# An antibody Fv against glutaredoxin GrxC

The surface this Fv covers on bacterial glutaredoxin GrxC, a small redox protein, combines loops with parts of helices. It offers aromatic and aliphatic side chains alongside acidic ones. All structures and outcomes here are computed predictions, with no measured affinities behind them.

Target sequence: MLTVYAAAWCPHCTKTVEFLKKHGIAFTYMEIEDQPEDVIDKIIQVNGGDDWVVPTLAYNGKWREGRFYNERTLLSDLKALGVPV

Starting binder: VH: QVQLQQSGPRLVRPSQTLSLTCAISGDFDPDKIYVWSWIRQSPSRGLEWLGRTYYTSKWYNDYAVSVKSRITVNPDTSRNQFTLQLNSVTPEDTALYYCARVLNVEDIKSYDVFEYWGQGTLVTVSS VL: QSALTQPASVSGSPGQSITISCTGTSSDVRRYRFVNWYQQHPDKAPKVLLYEVSKRPSGVSSRFSGSKSGNTASLTISGLQAEDQADYHCSSGIRMRQVVFGGGTKLTVL

Backbone model:
Amino acid sequence: MLTVYAAAWCPHCTKTVEFLKKHGIAFTYMEIEDQPEDVIDKIIQVNGGDDWVVPTLAYNGKWREGRFYNERTLLSDLKALGVPV
Amino acid sequence: QVQLQQSGPRLVRPSQTLSLTCAISGDFDPDKIYVWSWIRQSPSRGLEWLGRTYYTSKWYNDYAVSVKSRITVNPDTSRNQFTLQLNSVTPEDTALYYCARVLNVEDIKSYDVFEYWGQGTLVTVSS
Amino acid sequence: QSALTQPASVSGSPGQSITISCTGTSSDVRRYRFVNWYQQHPDKAPKVLLYEVSKRPSGVSSRFSGSKSGNTASLTISGLQAEDQADYHCSSGIRMRQVVFGGGTKLTVL
Repeated sequence: MLTVYAAAWCPHCTKTVEFLKKHGIAFTYMEIEDQPEDVIDKIIQVNGGDDWVVPTLAYNGKWREGRFYNERTLLSDLKALGVPV
Repeated sequence: QVQLQQSGPRLVRPSQTLSLTCAISGDFDPDKIYVWSWIRQSPSRGLEWLGRTYYTSKWYNDYAVSVKSRITVNPDTSRNQFTLQLNSVTPEDTALYYCARVLNVEDIKSYDVFEYWGQGTLVTVSS
Repeated sequence: QSALTQPASVSGSPGQSITISCTGTSSDVRRYRFVNWYQQHPDKAPKVLLYEVSKRPSGVSSRFSGSKSGNTASLTISGLQAEDQADYHCSSGIRMRQVVFGGGTKLTVL
């Protein structure tokens, strides 16, 4: 199951979620600031070790670091994660 | 280059609606998301974020808790501007009002960094 | 009451280093992760000085540096100059789609 770690205040997170809904892609939304420390630490690690970045994606043990929303980039990243598109 | 030009009345009576306009000019990348905000400044409260608007598939608004019952921020895409309306004003709303655009860099964590500011509009709420 | 606390004033002499603190009032340190700093000269709009704790926009002197430990962010100005006399504001985005500013710090260069 695709997991989207995001923040409600983040417009790029909003856009990513809207893309997933529009294309019928199943996902679980996780508010980043509500996650336990071990999850936060993993997301920090995925994003280069300094701090967490949103939106960060996870699928079947694979991770995509936080990025600005871009439709073509998001589609490519979902394919690289192995998400059915 | 982004420029923000403010306009609106400088004197508003108590109980009326404060209405300000921010005209936007500059080059825009259609693949980017832009966030437009209002901030005010007074001697008693310092800088105070009021709200913002941004477009993804539709327009979204976020408002400061302290004013959310009285505030509306509206985009006007036909005129490349956005407006602030603050209802039922009191003398406590006297402040220097700024519009601002949030920083839009390739680094994606800058949703509350105000890079471009309007010139400011001092609004006095007085009988 | 602001969720971010700054000293009301600080002072220093030309050439010295000074530090301005910005401390969150909540124990949840994740609320204060992306602290930003603005410089404001009299009768001017604020200008972003640092963002994301320590990043400098193009055109900002390397004399300005930032750090954060726990829920306290710090702005350090080294080699203090007369034109550094200004108000300094910190800000952070917080949960529930809110943005907060600190109360501001007036820096006097003596």

Numbering runs sequentially along each chain. HC and LC mark the binder's heavy and light chains, and unprefixed residues belong to the target. Each mutant is made from, and compared with, the baseline, meaning the best design so far.

## The heavy-chain loops

The first mutant is HC S57D/I108E. HC S57, in CDR-H2, has no stable contact, while HC I108, in CDR-H3, rests against V53, R67 and F68. The pair is predicted to make the binder inferior to the baseline. No reliable pose emerges, though a carboxylate plausibly suits this largely nonpolar patch poorly.

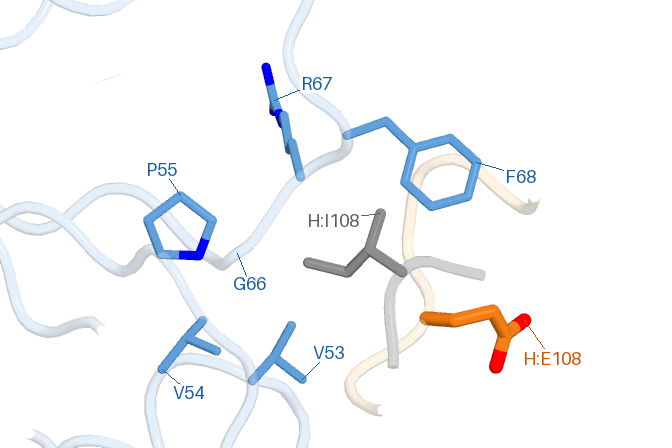
HC I108E is overlaid on the earlier pose near target V53, R67 and F68, with the old side chain gray, the new orange and the target blue. Dashes in these pictures mark polar contacts in a single prediction; the text goes by what most predictions agree on, which may be fewer bonds.

HC I108D/K109Y changes the same isoleucine and its neighbour, which lies against V53. The expectation is that binding weakens. Again the pose is uncertain. Both mutants put an acid at HC 108, which suggests a shared cause without isolating it.

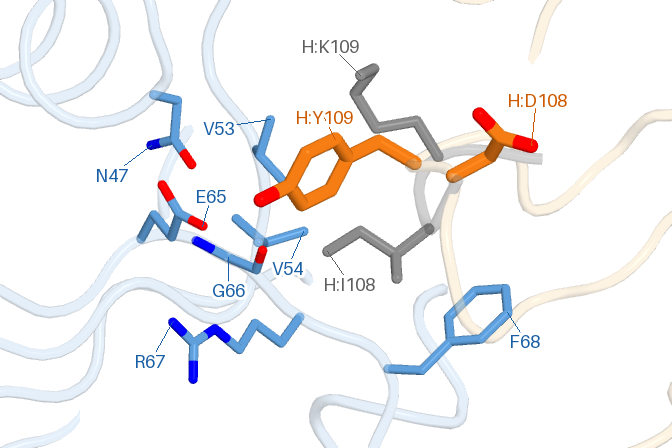
HC I108D/K109Y is overlaid on the earlier pose near target V53, E65 and F68.

## CDR-L3 and CDR-H3

LC I94L/R97G alters CDR-L3, where the isoleucine grazes E33 and the arginine has no lasting partner. The modelled complex binds far more tightly, and this mutant becomes the baseline. LC L94 still grazes E33, and LC G97 brushes W9. The pose shifts, adding hydrogen bonds from HC Y54 to T14 and from LC R95 to the E33 backbone. Shedding an unpaired, bulky side chain may let the loop settle.

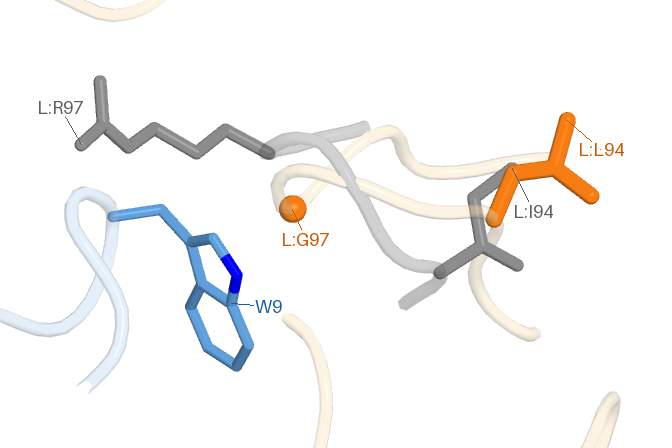
LC I94L/R97G appears near target W9, with the old binder overlaid on the new pose.

In HC V105S/LC M96G, the original valine skims F68 and the methionine's backbone hydrogen-bonds to E33. Of the two designs, the better predicted binder is the mutant, which is carried forward. Both contacts persist in a shifted pose. HC Y111 gains packing with C10 and F68, and the HC T56 backbone bonds to K15, while HC Y54 loses its T14 bond and HC I108 leaves H12. Smaller side chains may permit a better overall fit.

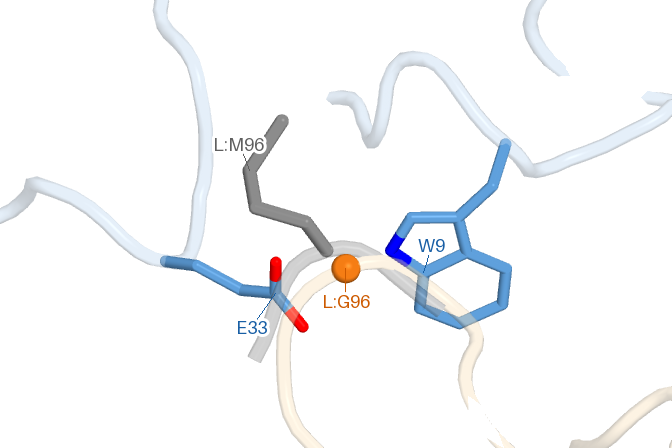
LC M96G is shown with target W9 and E33.

Next comes HC Y111Q/E115G, in CDR-H3. The tyrosine lies against W9, C10, P11, H12 and F68, whereas the glutamate has no regular contact. By prediction, this mutant may well bind more tightly, and it becomes the baseline. HC Q111 keeps H12 and F68 and hydrogen-bonds to the V54 backbone, while HC G115 stays unengaged. That bond may outweigh the lost ring packing, although removing the glutamate could also contribute.

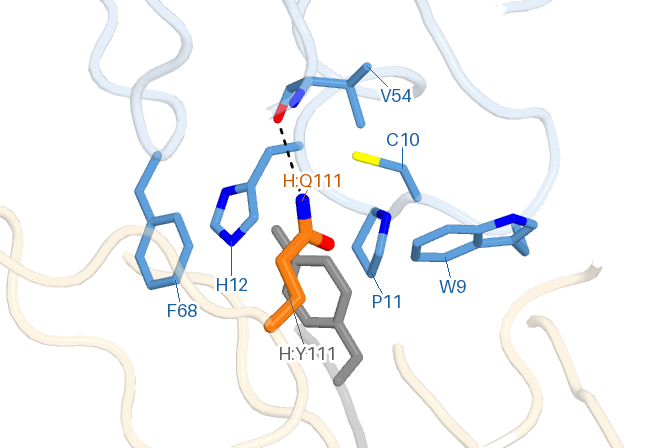
HC Y111Q is shown with target W9, H12, V54 and F68.

## The first and second CDRs of each chain

HC D31E/LC R33K replaces an aspartate just reaching Y69 and a CDR-L1 arginine that lies against D51 and W52, salt-bridges D51 and bonds backbone to backbone with D50. Predicted binding basically goes nowhere, so the baseline stays. HC E31 brushes Y69 and N70, and LC K33 keeps only the backbone bond. The arginine's side-chain contacts thus seem dispensable.

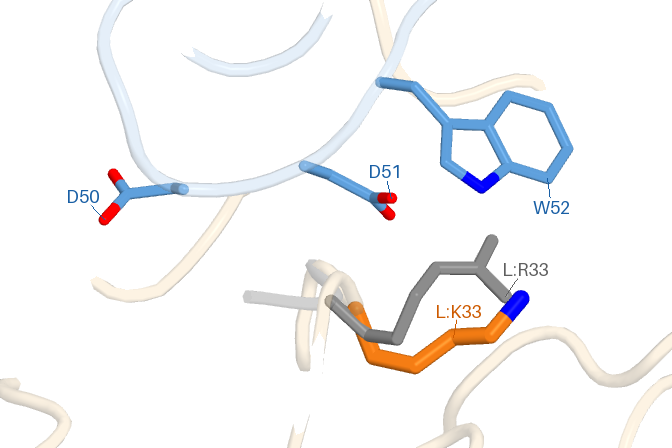
LC R33K is shown with target D50, D51 and W52.

HC Y54F/LC G96K changes a ring resting on P11 and the glycine whose backbone bonds to E33. The computed binder is on par with the baseline. Both contacts survive, presumably because neither needs the tyrosine hydroxyl or a glycine.

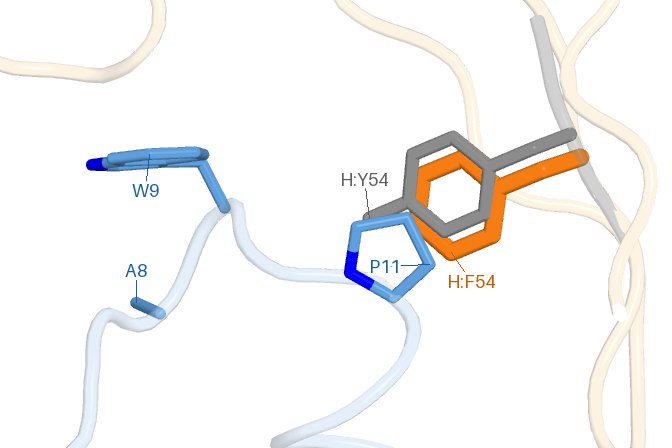
HC Y54F is shown with target A8, W9 and P11.

LC R33N/G96K revisits the arginine beside D50, D51 and W52, and the glycine bonded to E33. Binding is expected to be about unchanged. LC N33 contacts and hydrogen-bonds to D51, and the E33 bond remains. The pose shifts, and new CDR-H2 bonds to E18 may offset losses such as the salt bridge from HC K109 to E65.

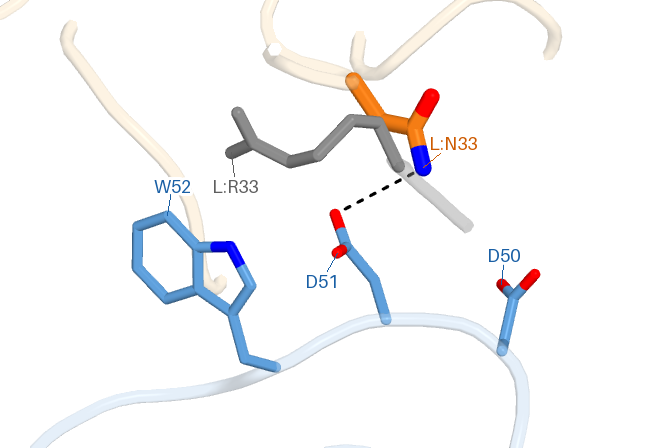
LC R33N is shown with target D50, D51 and W52.

HC S57R/LC V53N replaces a serine now hydrogen-bonded to E18 and a CDR-L2 valine lying against D50. The modelled complex binds about as tightly as the baseline. HC R57 leans on E18 without a salt bridge, and LC N53 scarcely reaches D50. Fresh heavy-chain packing against P11 and W9 may compensate.

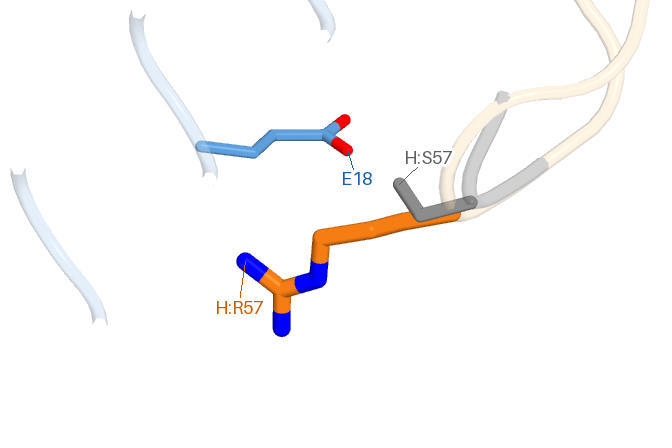
HC S57R is shown with target E18.

HC I33F/LC R33L changes the CDR-H1 isoleucine nestled against helical residues P11, H12 and K15, plus the arginine at D50, D51 and W52. Here the better predicted binder is the baseline. HC F33 retains only K15, LC L33 merely skims D50 and D51, and HC R52 loses its bond to the W9 backbone. The ring may fit the helix poorly, while leucine offers the acidic loop no polar side chain.

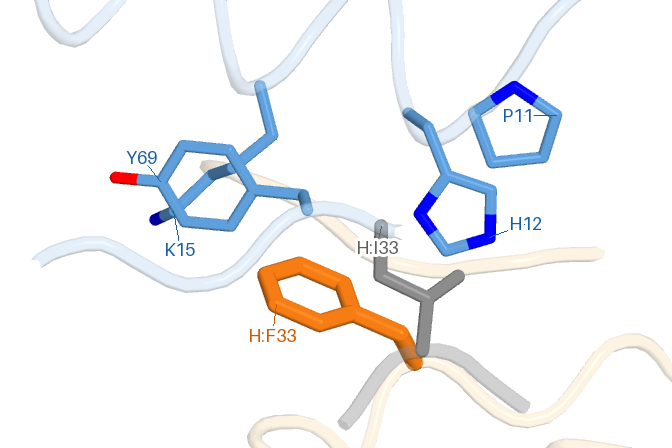
HC I33F is shown with target P11, H12 and K15.

In HC T56R/LC V53R, the original threonine contacts T14 and K15 and hydrogen-bonds to E18, while the valine meets D50. As modelled, this mutant may well bind far less tightly. Yet HC R56 bonds to T14 and salt-bridges E18, and LC R53 salt-bridges D50. Some packing with K15 and D51 goes, but the contacts hardly explain so large a drop. Crowding or the cost of desolvating arginine might.

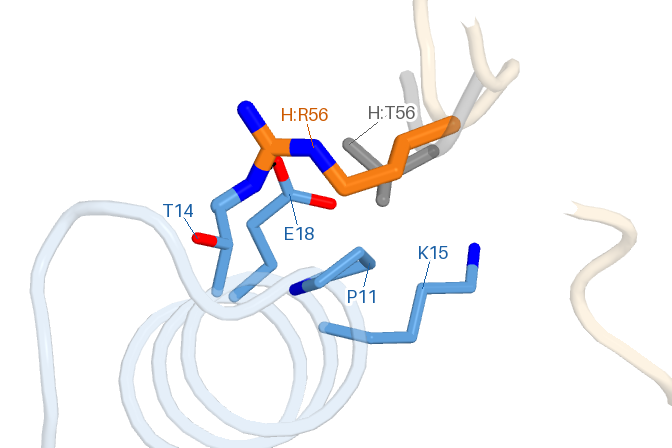
HC T56R is shown with target T14, K15 and E18.

HC I33A/LC G96M shortens the isoleucine against P11, H12 and K15 and restores methionine at the backbone bond to E33. The pair pushes predicted binding downward. That bond holds, but HC A33 only grazes its partners. Lost helix packing is a likely cause, though the methionine may share responsibility.

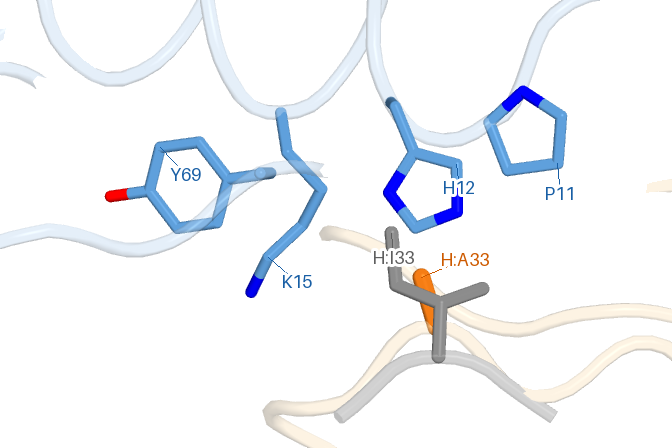
HC I33A is shown with target P11, H12 and K15.

## Around the target's acidic patches and F68

HC I108L/LC G96N alters the isoleucine on F68 and the glycine bonded to E33. The resulting binder is predicted to be inferior to the baseline. HC L108 still meets F68, but LC N96 loses the backbone bond and just brushes W9. Every other residue tried at LC 96 keeps that bond, so its loss is suspect, although leucine's different branching could matter.

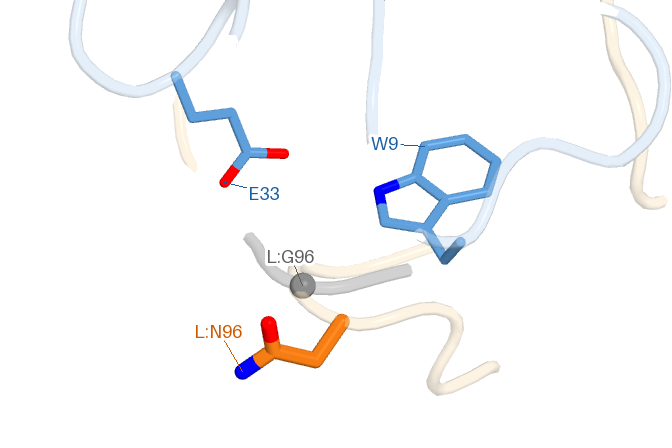
LC G96N is shown with target W9 and E33.

HC Y60D/LC R95H replaces a tyrosine against T14 and an arginine that lies along E33, bonds to its backbone and salt-bridges D34. The prediction leaves binding about unchanged. HC D60 disengages, and LC H95 keeps only the packing. HC K109 gains a bond to the N47 backbone, but the contacts do not fully explain this tolerance.

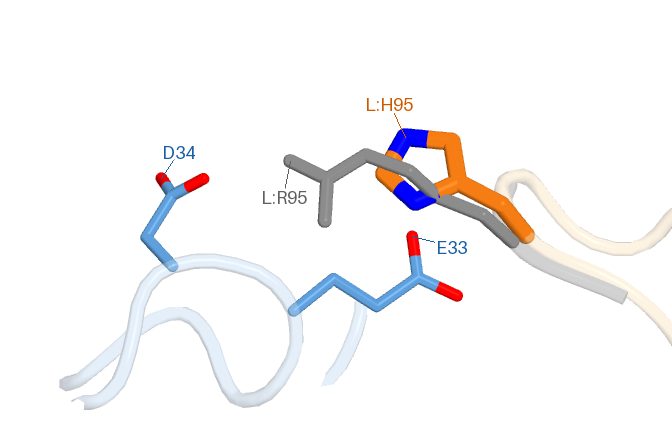
LC R95H is shown with target E33 and D34.

HC I33G/LC F34R removes the side chain against P11, H12 and K15, and changes a phenylalanine that contacts D50, D51 and V53 and bonds through its backbone to D51. The computed complex binds less tightly than the baseline. HC G33 barely reaches K15, while LC R34 salt-bridges D51 and bonds to the W52 backbone. These polar gains probably cannot repay the packing lost at both sites.

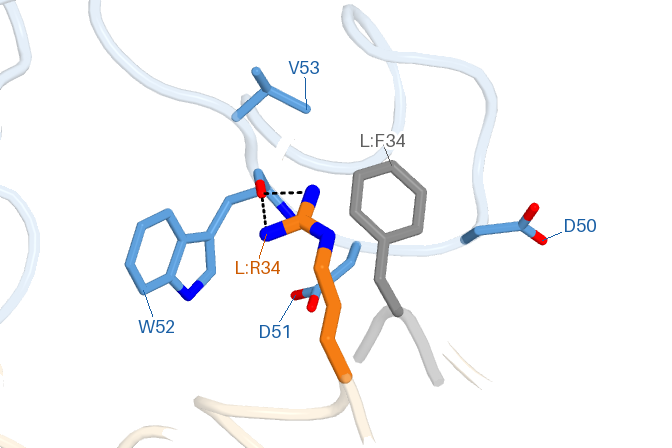
LC F34R is shown with target D50, D51, W52 and V53.

HC S57E/LC G96K changes the residues hydrogen-bonded to E18 and E33, respectively. Between mutant and baseline, neither is the better predicted binder. LC K96 keeps its bond, and HC E57 rests against E18 despite their like charges. Solvent may screen the repulsion.

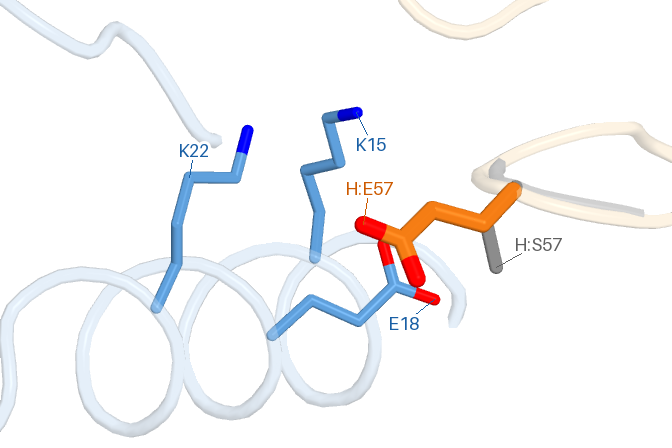
HC S57E is shown with target K15, E18 and K22.

HC N104S/LC R30N replaces an asparagine against F68 and an arginine skimming E33, I40 and W52. By computation, this mutant may well bind as tightly as the baseline. HC S104 only brushes F68, and LC N30 only W52, suggesting that both original contacts are peripheral.

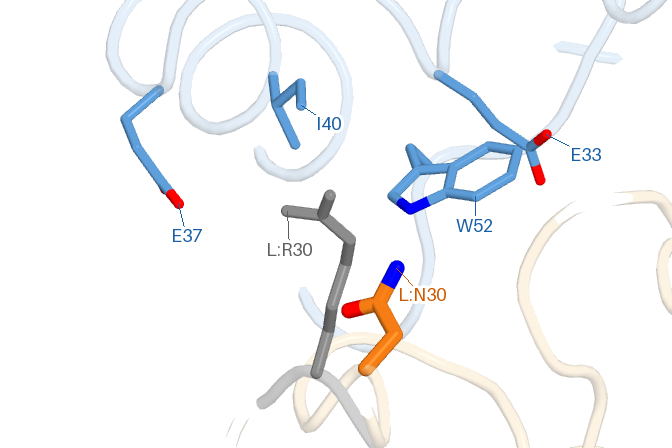
LC R30N is shown with target E33, I40 and W52.

LC L94K/G96L changes the leucine grazing E33 and the glycine bonded to it. Predicted binding basically stays put. Both contacts persist, probably because one is marginal and the other uses the binder's backbone.

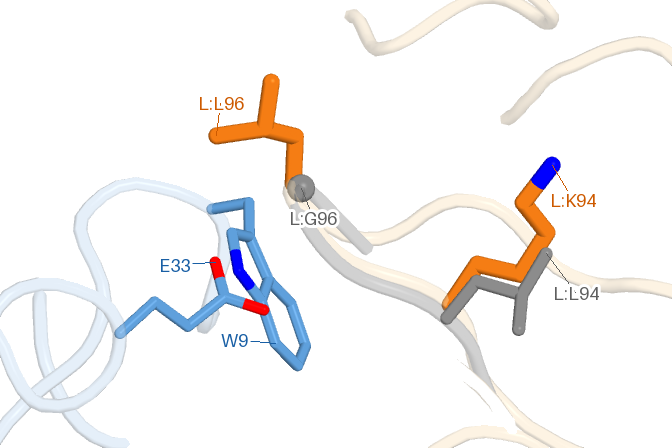
LC L94K/G96L is shown with target W9 and E33.

## The whole interface

The best design carries HC V105S/Y111Q/E115G and LC I94L/M96G/R97G. It is predicted to bind far better than the start, with a confidently modelled interface.

Final binder: VH: QVQLQQSGPRLVRPSQTLSLTCAISGDFDPDKIYVWSWIRQSPSRGLEWLGRTYYTSKWYNDYAVSVKSRITVNPDTSRNQFTLQLNSVTPEDTALYYCARVLNSEDIKSQDVFGYWGQGTLVTVSS VL: QSALTQPASVSGSPGQSITISCTGTSSDVRRYRFVNWYQQHPDKAPKVLLYEVSKRPSGVSSRFSGSKSGNTASLTISGLQAEDQADYHCSSGLRGGQVVFGGGTKLTVL

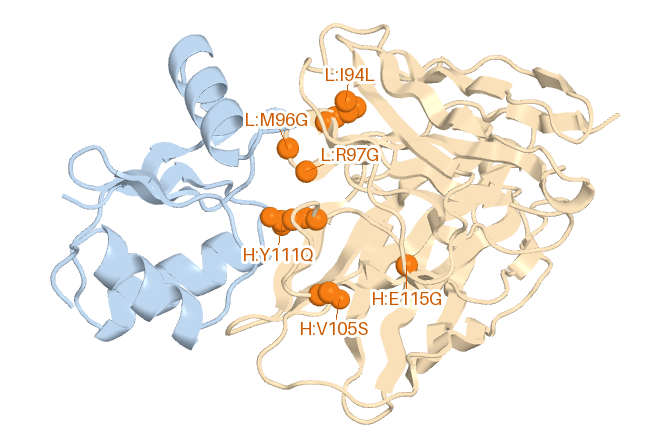
The final complex shows the target in pale blue, the binder in pale orange and side chains that differ from the start as orange spheres.

Because substitutions come in pairs, preferences at single positions are inferences. The predictions favor isoleucine at HC 33 against P11, H12 and K15, and at HC 108 against F68. They also favor glutamine at HC 111 to reach the V54 backbone, phenylalanine at LC 34 along the D50 loop, and compact residues at HC 56 and LC 53. In CDR-L3, they favor glycine at LC 97 and a residue at LC 96 that preserves the backbone bond to E33. HC 57 tolerates either charge in the improved design, and LC 33 accepts several polar side chains.

The predictions disfavor acids at HC 108, tiny or aromatic residues at HC 33, and arginines placed together at HC 56 and LC 53. Although this surface offers many carboxylates, close packing and backbone hydrogen bonds appear to serve a binder better than added salt bridges.